# Fitting an antibody Fv to a Panagrolaimus F-box protein

The site on this F-box domain-containing protein from Panagrolaimus mixes exposed aromatic and aliphatic side chains with lysines and acidic residues, mostly on β-strands. A binder has to cover the greasy patches without burying charges or backbone groups unpaired.

Target: MSNPRTFVRVPLSDFPTDVLKWIKINANPKMLFKLMKCCKYFQDFPEFPFFVVKQFCTIEHWFFETLDGKFLTYKGEQEFEKINKNLWITDILAINGQANIFSSVFPKIAVCEARKLSFSCQKLSFDEFKFLTCSGNVKYLDITKTFINHENGDPVYIDSILKCVPNVEIFKW

Starting Fv: VH: QVQLLESGAELARPGASVKLSCKASGYTSPFAWMQWVRQRPGQGLEWIGAILLVDGYTRYSQKFKGKATLTADTSSSTASMQLSSLASEDSAVYYCARSFHLLDYWGQGTSVTVSS VL: DIQMTQSPSSLSASLGGKVTITCKANQDIRNQLAWYQHKPGKGPRLLIYYASSLQSGISSRFSGSGSGRDYSFSISNLEPEDAATYYCLQAFSRPRTFGGGTKLEIK

The structures, and the direction of every change in binding, are computed predictions with no measurement behind them. HC and LC mark the binder's heavy and light chains, unprefixed residues belong to the target, and numbering is sequential along each chain. Each mutant is made from, and compared with, the best design so far, called the parent.

## LC Phe92Val

LC Phe92Val scores far below the parent. The original CDR-L3 ring lies against Lys70 and Leu72 while its backbone hydrogen-bonds to that of Phe71. The mutant cannot be placed reliably, so I can only suggest that a short, β-branched side chain suits this strand pairing poorly.

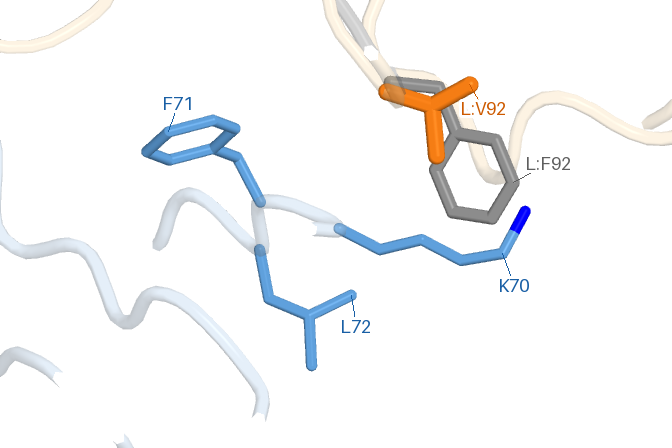
LC Phe92Val beside Lys70, Phe71 and Leu72, with the old side chain gray, the new one orange and target residues blue. Throughout, dashed lines are the polar contacts of just the one model drawn; only those that persist from model to model count as bonds in the text.

## HC Phe100Val, LC Gln55His and LC Ser93Asn

Together, HC Phe100Val, LC Gln55His and LC Ser93Asn leave predicted binding essentially unchanged. The CDR-H3 valine keeps Ile59 and Phe63 and trades Glu60 for Cys57, so a smaller hydrophobe may suffice. LC position 55 still only grazes His61, and LC Asn93 loosens the contact with Lys70.

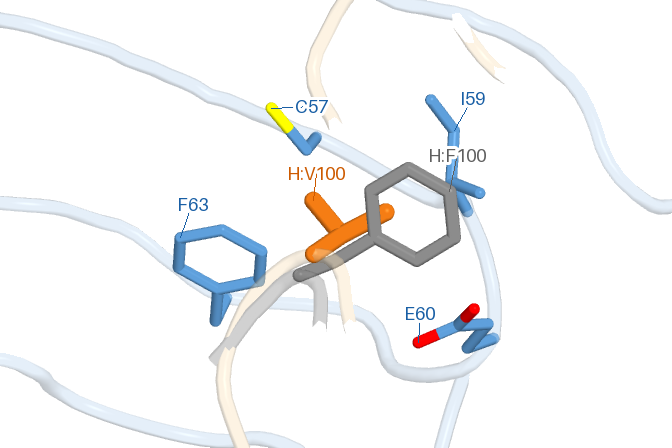
HC Phe100Val among Cys57, Ile59, Glu60 and Phe63.

## HC Leu102Lys, LC Gln55Ser and LC Ser93Asn

Predicted binding is sharply reduced by HC Leu102Lys with LC Gln55Ser and LC Ser93Asn, and no trustworthy complex emerges. Putting a charge where leucine rests on His61 is a plausible cause, but the replacements cannot be separated.

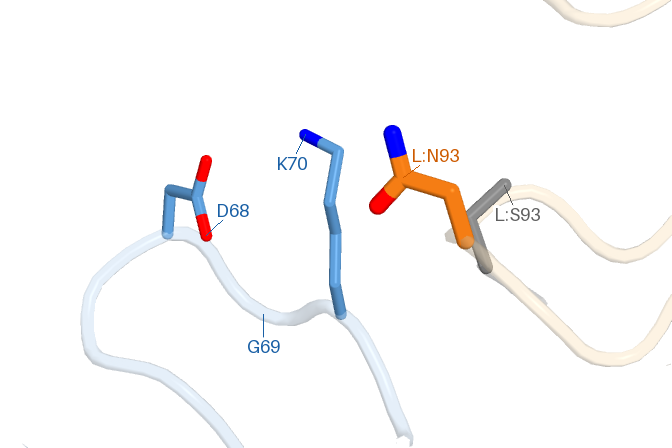
LC Ser93Asn near Asp68, Gly69 and Lys70.

## LC Ser93Val

LC Ser93Val scores above the parent and is carried forward. Both side chains lie against Lys70, so the contacts alone do not explain the gain. Valine may offer a better nonpolar surface to the lysine's methylenes.

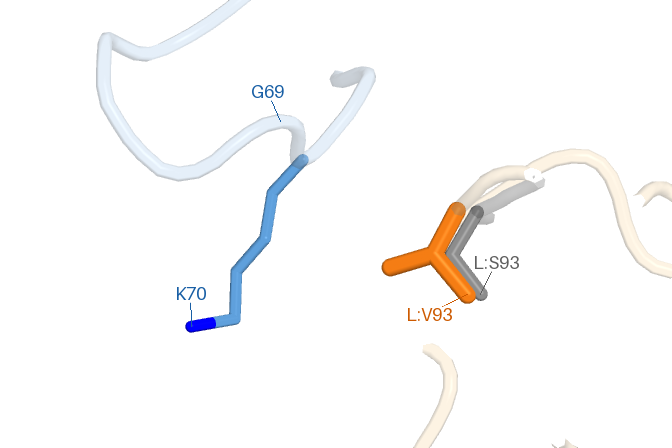
LC Ser93Val beside Gly69 and Lys70.

## LC Gln32Phe, LC Phe92Ile and LC Arg96His

Combining LC Gln32Phe, LC Phe92Ile and LC Arg96His is expected to hurt badly. All three original residues engage Phe71, and the glutamine also hydrogen-bonds to Thr73, which a phenyl ring cannot do. Without a dependable model of the mutant complex, the blame stays unassigned.

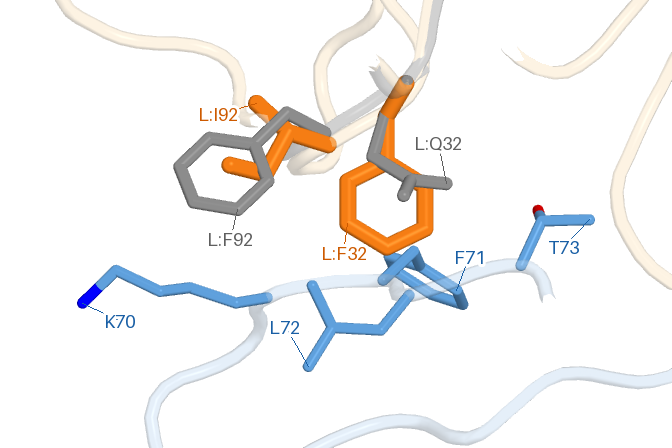
LC Gln32Phe and LC Phe92Ile laid onto the parent's pose, with Lys70 through Thr73.

## HC His101Val, LC Tyr50Gln and LC Val93His

The mutant carrying HC His101Val, LC Tyr50Gln and LC Val93His scores below the parent. HC Val101 keeps Phe63 and Phe71 but gives up the hydrogen bond to Thr73, and neighbouring CDR-H3 residues release His61. LC Gln50 leaves Lys75 and hydrogen-bonds to Thr73, while LC His93 bonds to the Asp68 backbone. These new bonds apparently do not repay the losses.

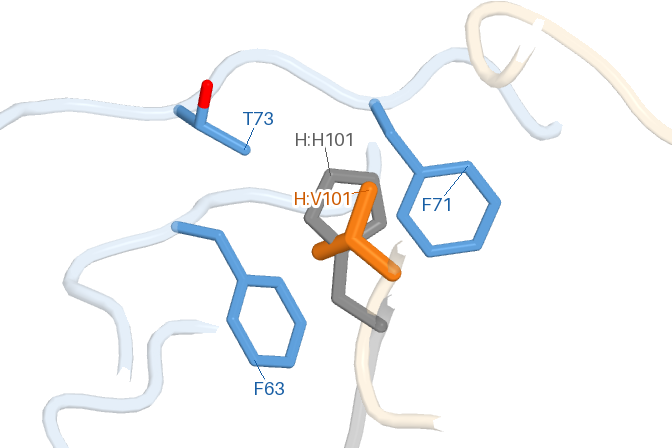
HC His101Val with Phe63, Phe71 and Thr73.

## HC Pro30Phe, HC His101Met and LC Phe92Gln

With HC Pro30Phe, HC His101Met and LC Phe92Gln, predicted binding hardly moves. HC Phe30 extends beyond Tyr140 to Asp142 and Ile170. The methionine keeps the aromatic contacts and adds His61 but loses the Thr73 bond, while LC Gln92 retains the backbone pairing without Leu72. Gains and losses may cancel.

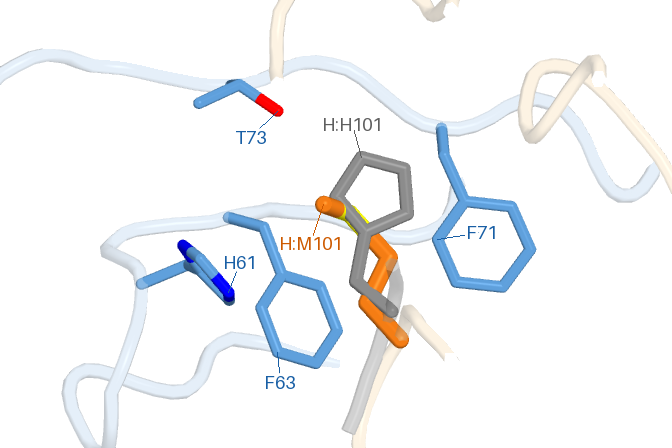
HC His101Met among His61, Phe63, Phe71 and Thr73.

## HC Phe31Trp

HC Phe31Trp greatly reduces predicted binding. This CDR-H1 phenylalanine nestles among Ile92, Ala94, Lys116, Ser118 and Tyr140, and tryptophan loses only Ala94. That seems too little to explain the penalty; I suspect the indole is too bulky to seat properly.

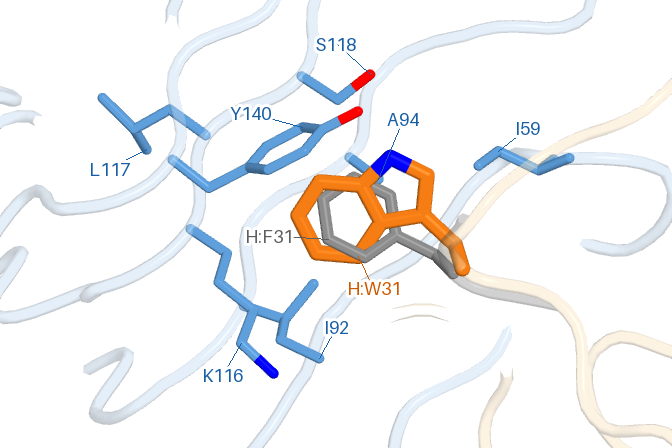
HC Phe31Trp with surrounding residues including Ile92, Ala94, Lys116, Ser118 and Tyr140.

## LC Arg94Trp

LC Arg94Trp scores about level with the parent. Either side chain leans on Phe71, suggesting that the charge is dispensable. Elsewhere, HC Tyr27 picks up Ile59, while HC Leu102 and HC Asp104 lose His61.

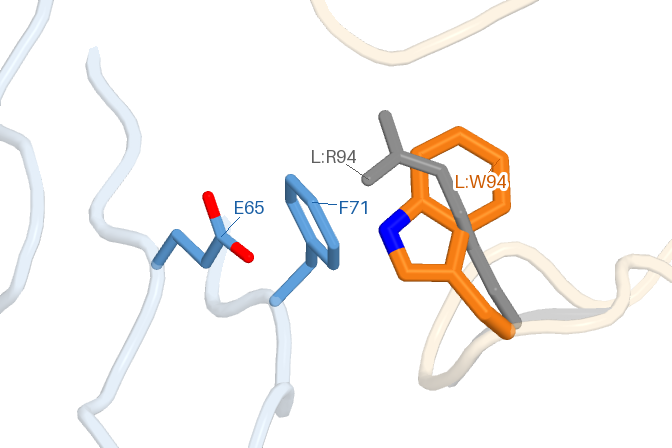
LC Arg94Trp near Glu65 and Phe71.

## HC Tyr57Leu

HC Tyr57Leu is expected neither to help nor to hurt. The CDR-H2 tyrosine merely brushes Lys54 and leucine makes no lasting contact, so there is probably little to lose.

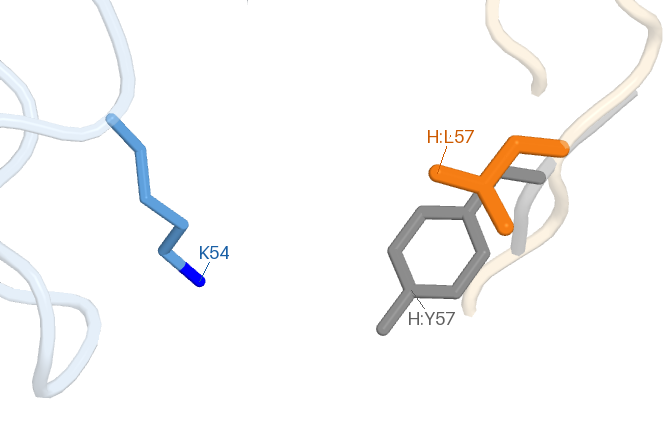
HC Tyr57Leu and Lys54.

## HC Pro30Leu

HC Pro30Leu greatly improves predicted binding and joins LC Val93 in the parent. Where proline touches Tyr140, leucine reaches Asp142, Ile170 and Lys172. HC Thr28 gains a backbone hydrogen bond to Lys172, and HC Asp55 now meets Tyr140. Longer nonpolar reach and a freer CDR-H1 backbone may both contribute.

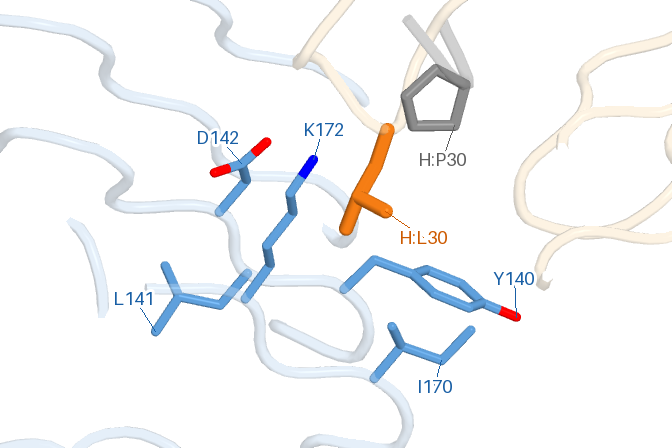
HC Pro30Leu with Tyr140, Asp142, Ile170 and Lys172.

## LC Phe92Thr

Predicted binding is reduced with LC Phe92Thr. The backbone bond to Phe71 survives, but packing against Lys70 and Leu72 disappears. LC Arg30 also approaches the like-charged Lys70, and HC Thr28 loses its Lys172 bond. As with valine, a short branched side chain seems a poor substitute for the ring.

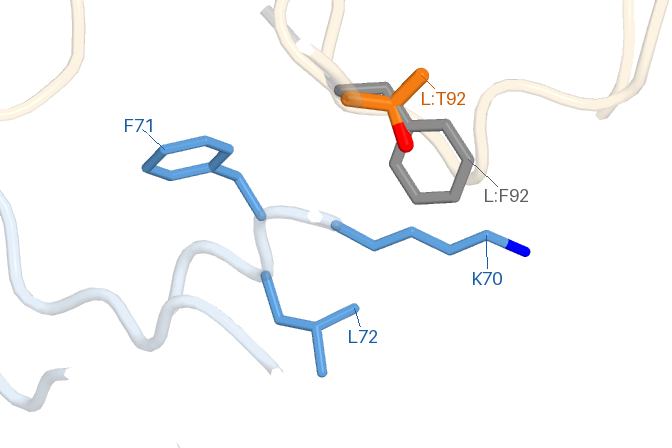
LC Phe92Thr beside Lys70, Phe71 and Leu72.

## LC Tyr50Thr

LC Tyr50Thr makes no clear difference to predicted binding. Threonine scarcely reaches Thr73 and Lys75, which the CDR-L2 tyrosine covers, and the HC Thr28 bond to Lys172 is lost. A new hydrogen bond from LC Ser52 to Lys75 may compensate.

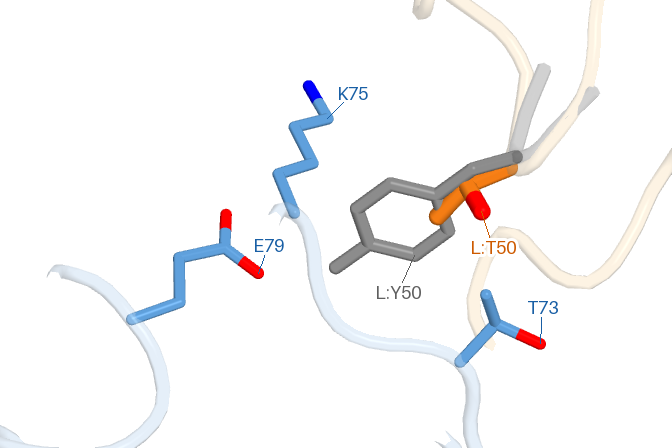
LC Tyr50Thr near Thr73, Lys75 and Glu79.

## HC Tyr57Ser

The HC Tyr57Ser mutant scores much like the parent. Serine gives up the glancing contact with Lys54, as leucine does, which again suggests a peripheral position.

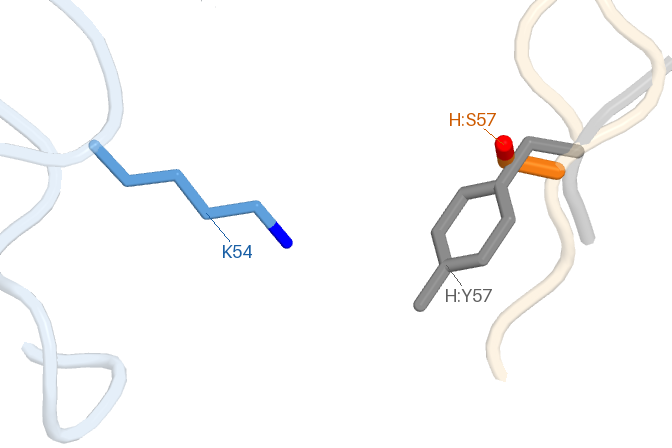
HC Tyr57Ser and Lys54.

## HC Tyr57Ala, LC Arg30Ala and LC Phe92Tyr

Predicted binding holds steady under HC Tyr57Ala, LC Arg30Ala and LC Phe92Tyr. Neither alanine keeps hold of the target, and both LC positions lose Leu72. LC Tyr92 preserves the Lys70 packing and the Phe71 backbone bond, which may be what matters most there.

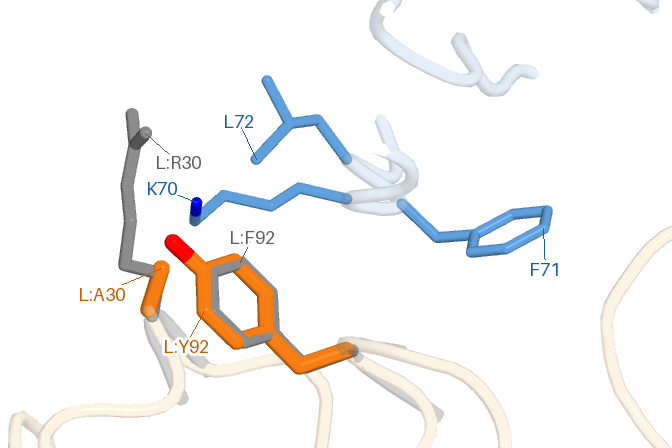
LC Phe92Tyr and LC Arg30Ala with Lys70, Phe71 and Leu72.

## LC Tyr50His

LC Tyr50His leaves predicted binding about where it is. Histidine stays against Thr73 and hydrogen-bonds to its backbone but lets go of Lys75, apparently an even exchange.

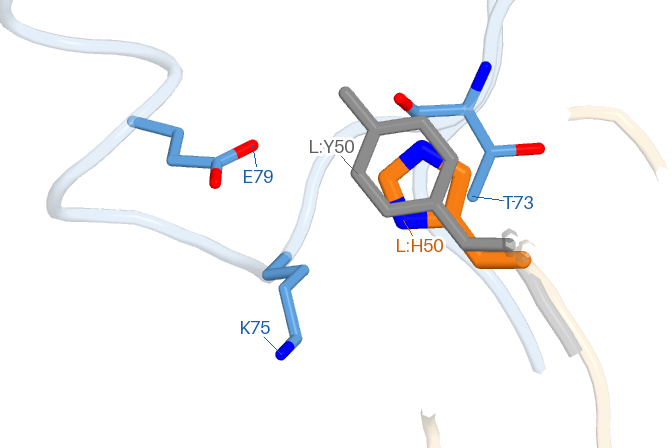
LC Tyr50His near Thr73, Lys75 and Glu79.

## HC Ser29His, HC Leu52Gln and LC Gln32Glu

HC Ser29His, HC Leu52Gln and LC Gln32Glu are together expected to help, and all are kept. Where serine only skims the surface, HC His29 rests on Ile59 and hydrogen-bonds to Ser118. HC Gln52 adds a hydrogen bond to the existing Lys116 packing. LC Glu32 retains the bonds to the Thr73 side chain and backbone and now packs there too. The added polar contacts plausibly contribute, though no single replacement can take the credit.

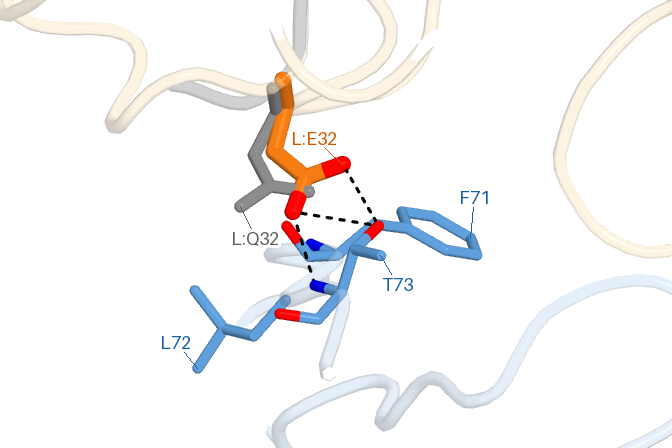
LC Gln32Glu beside Phe71, Leu72 and Thr73.

## The resulting Fv

The best design carries HC Ser29His, HC Pro30Leu, HC Leu52Gln, LC Gln32Glu and LC Ser93Val. It scores far above the start, with a confidently modelled interface.

Final Fv: VH: QVQLLESGAELARPGASVKLSCKASGYTHLFAWMQWVRQRPGQGLEWIGAIQLVDGYTRYSQKFKGKATLTADTSSSTASMQLSSLASEDSAVYYCARSFHLLDYWGQGTSVTVSS VL: DIQMTQSPSSLSASLGGKVTITCKANQDIRNELAWYQHKPGKGPRLLIYYASSLQSGISSRFSGSGSGRDYSFSISNLEPEDAATYYCLQAFVRPRTFGGGTKLEIK

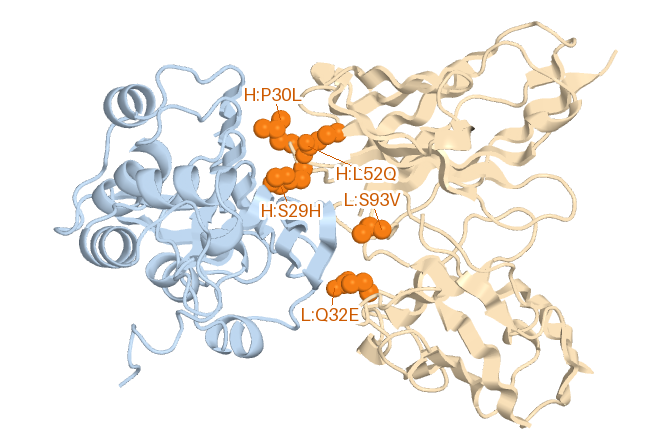
The whole final complex, with the target pale blue, the binder pale orange and side chains that differ from the start as orange spheres.

## What this target wants

In CDR-H1, the predictions favor closely fitted hydrophobes: leucine at HC 30 reaching toward Ile170, and phenylalanine rather than tryptophan at HC 31. Around these, they favor a combination that includes hydrogen-bonding side chains at HC 29 and HC 52, facing Ser118 and Lys116. The modelled salt bridges from HC Asp55 to Lys116 and HC Arg98 to Glu60 remain untested by replacement.

Along the strand from Lys70 to Thr73, the preferred arrangement has valine at LC 93 and a residue at LC 92 that covers Lys70 while pairing with the Phe71 backbone. Phenylalanine does this, as do tyrosine and glutamine within combined mutants. Glutamate or glutamine at LC 32 and histidine at HC 101 supply hydrogen bonds to Thr73, while CDR-H3 covers Ile59, His61 and Phe63.

HC 57, LC 50 and LC 94 tolerate the single replacements tried, without predicted gain. The predictions argue against β-branched residues at LC 92 and extra bulk at HC 31. Less certainly, because the evidence comes from combinations, they also disfavor a charge at HC 102 and a nonpolar ring at LC 32.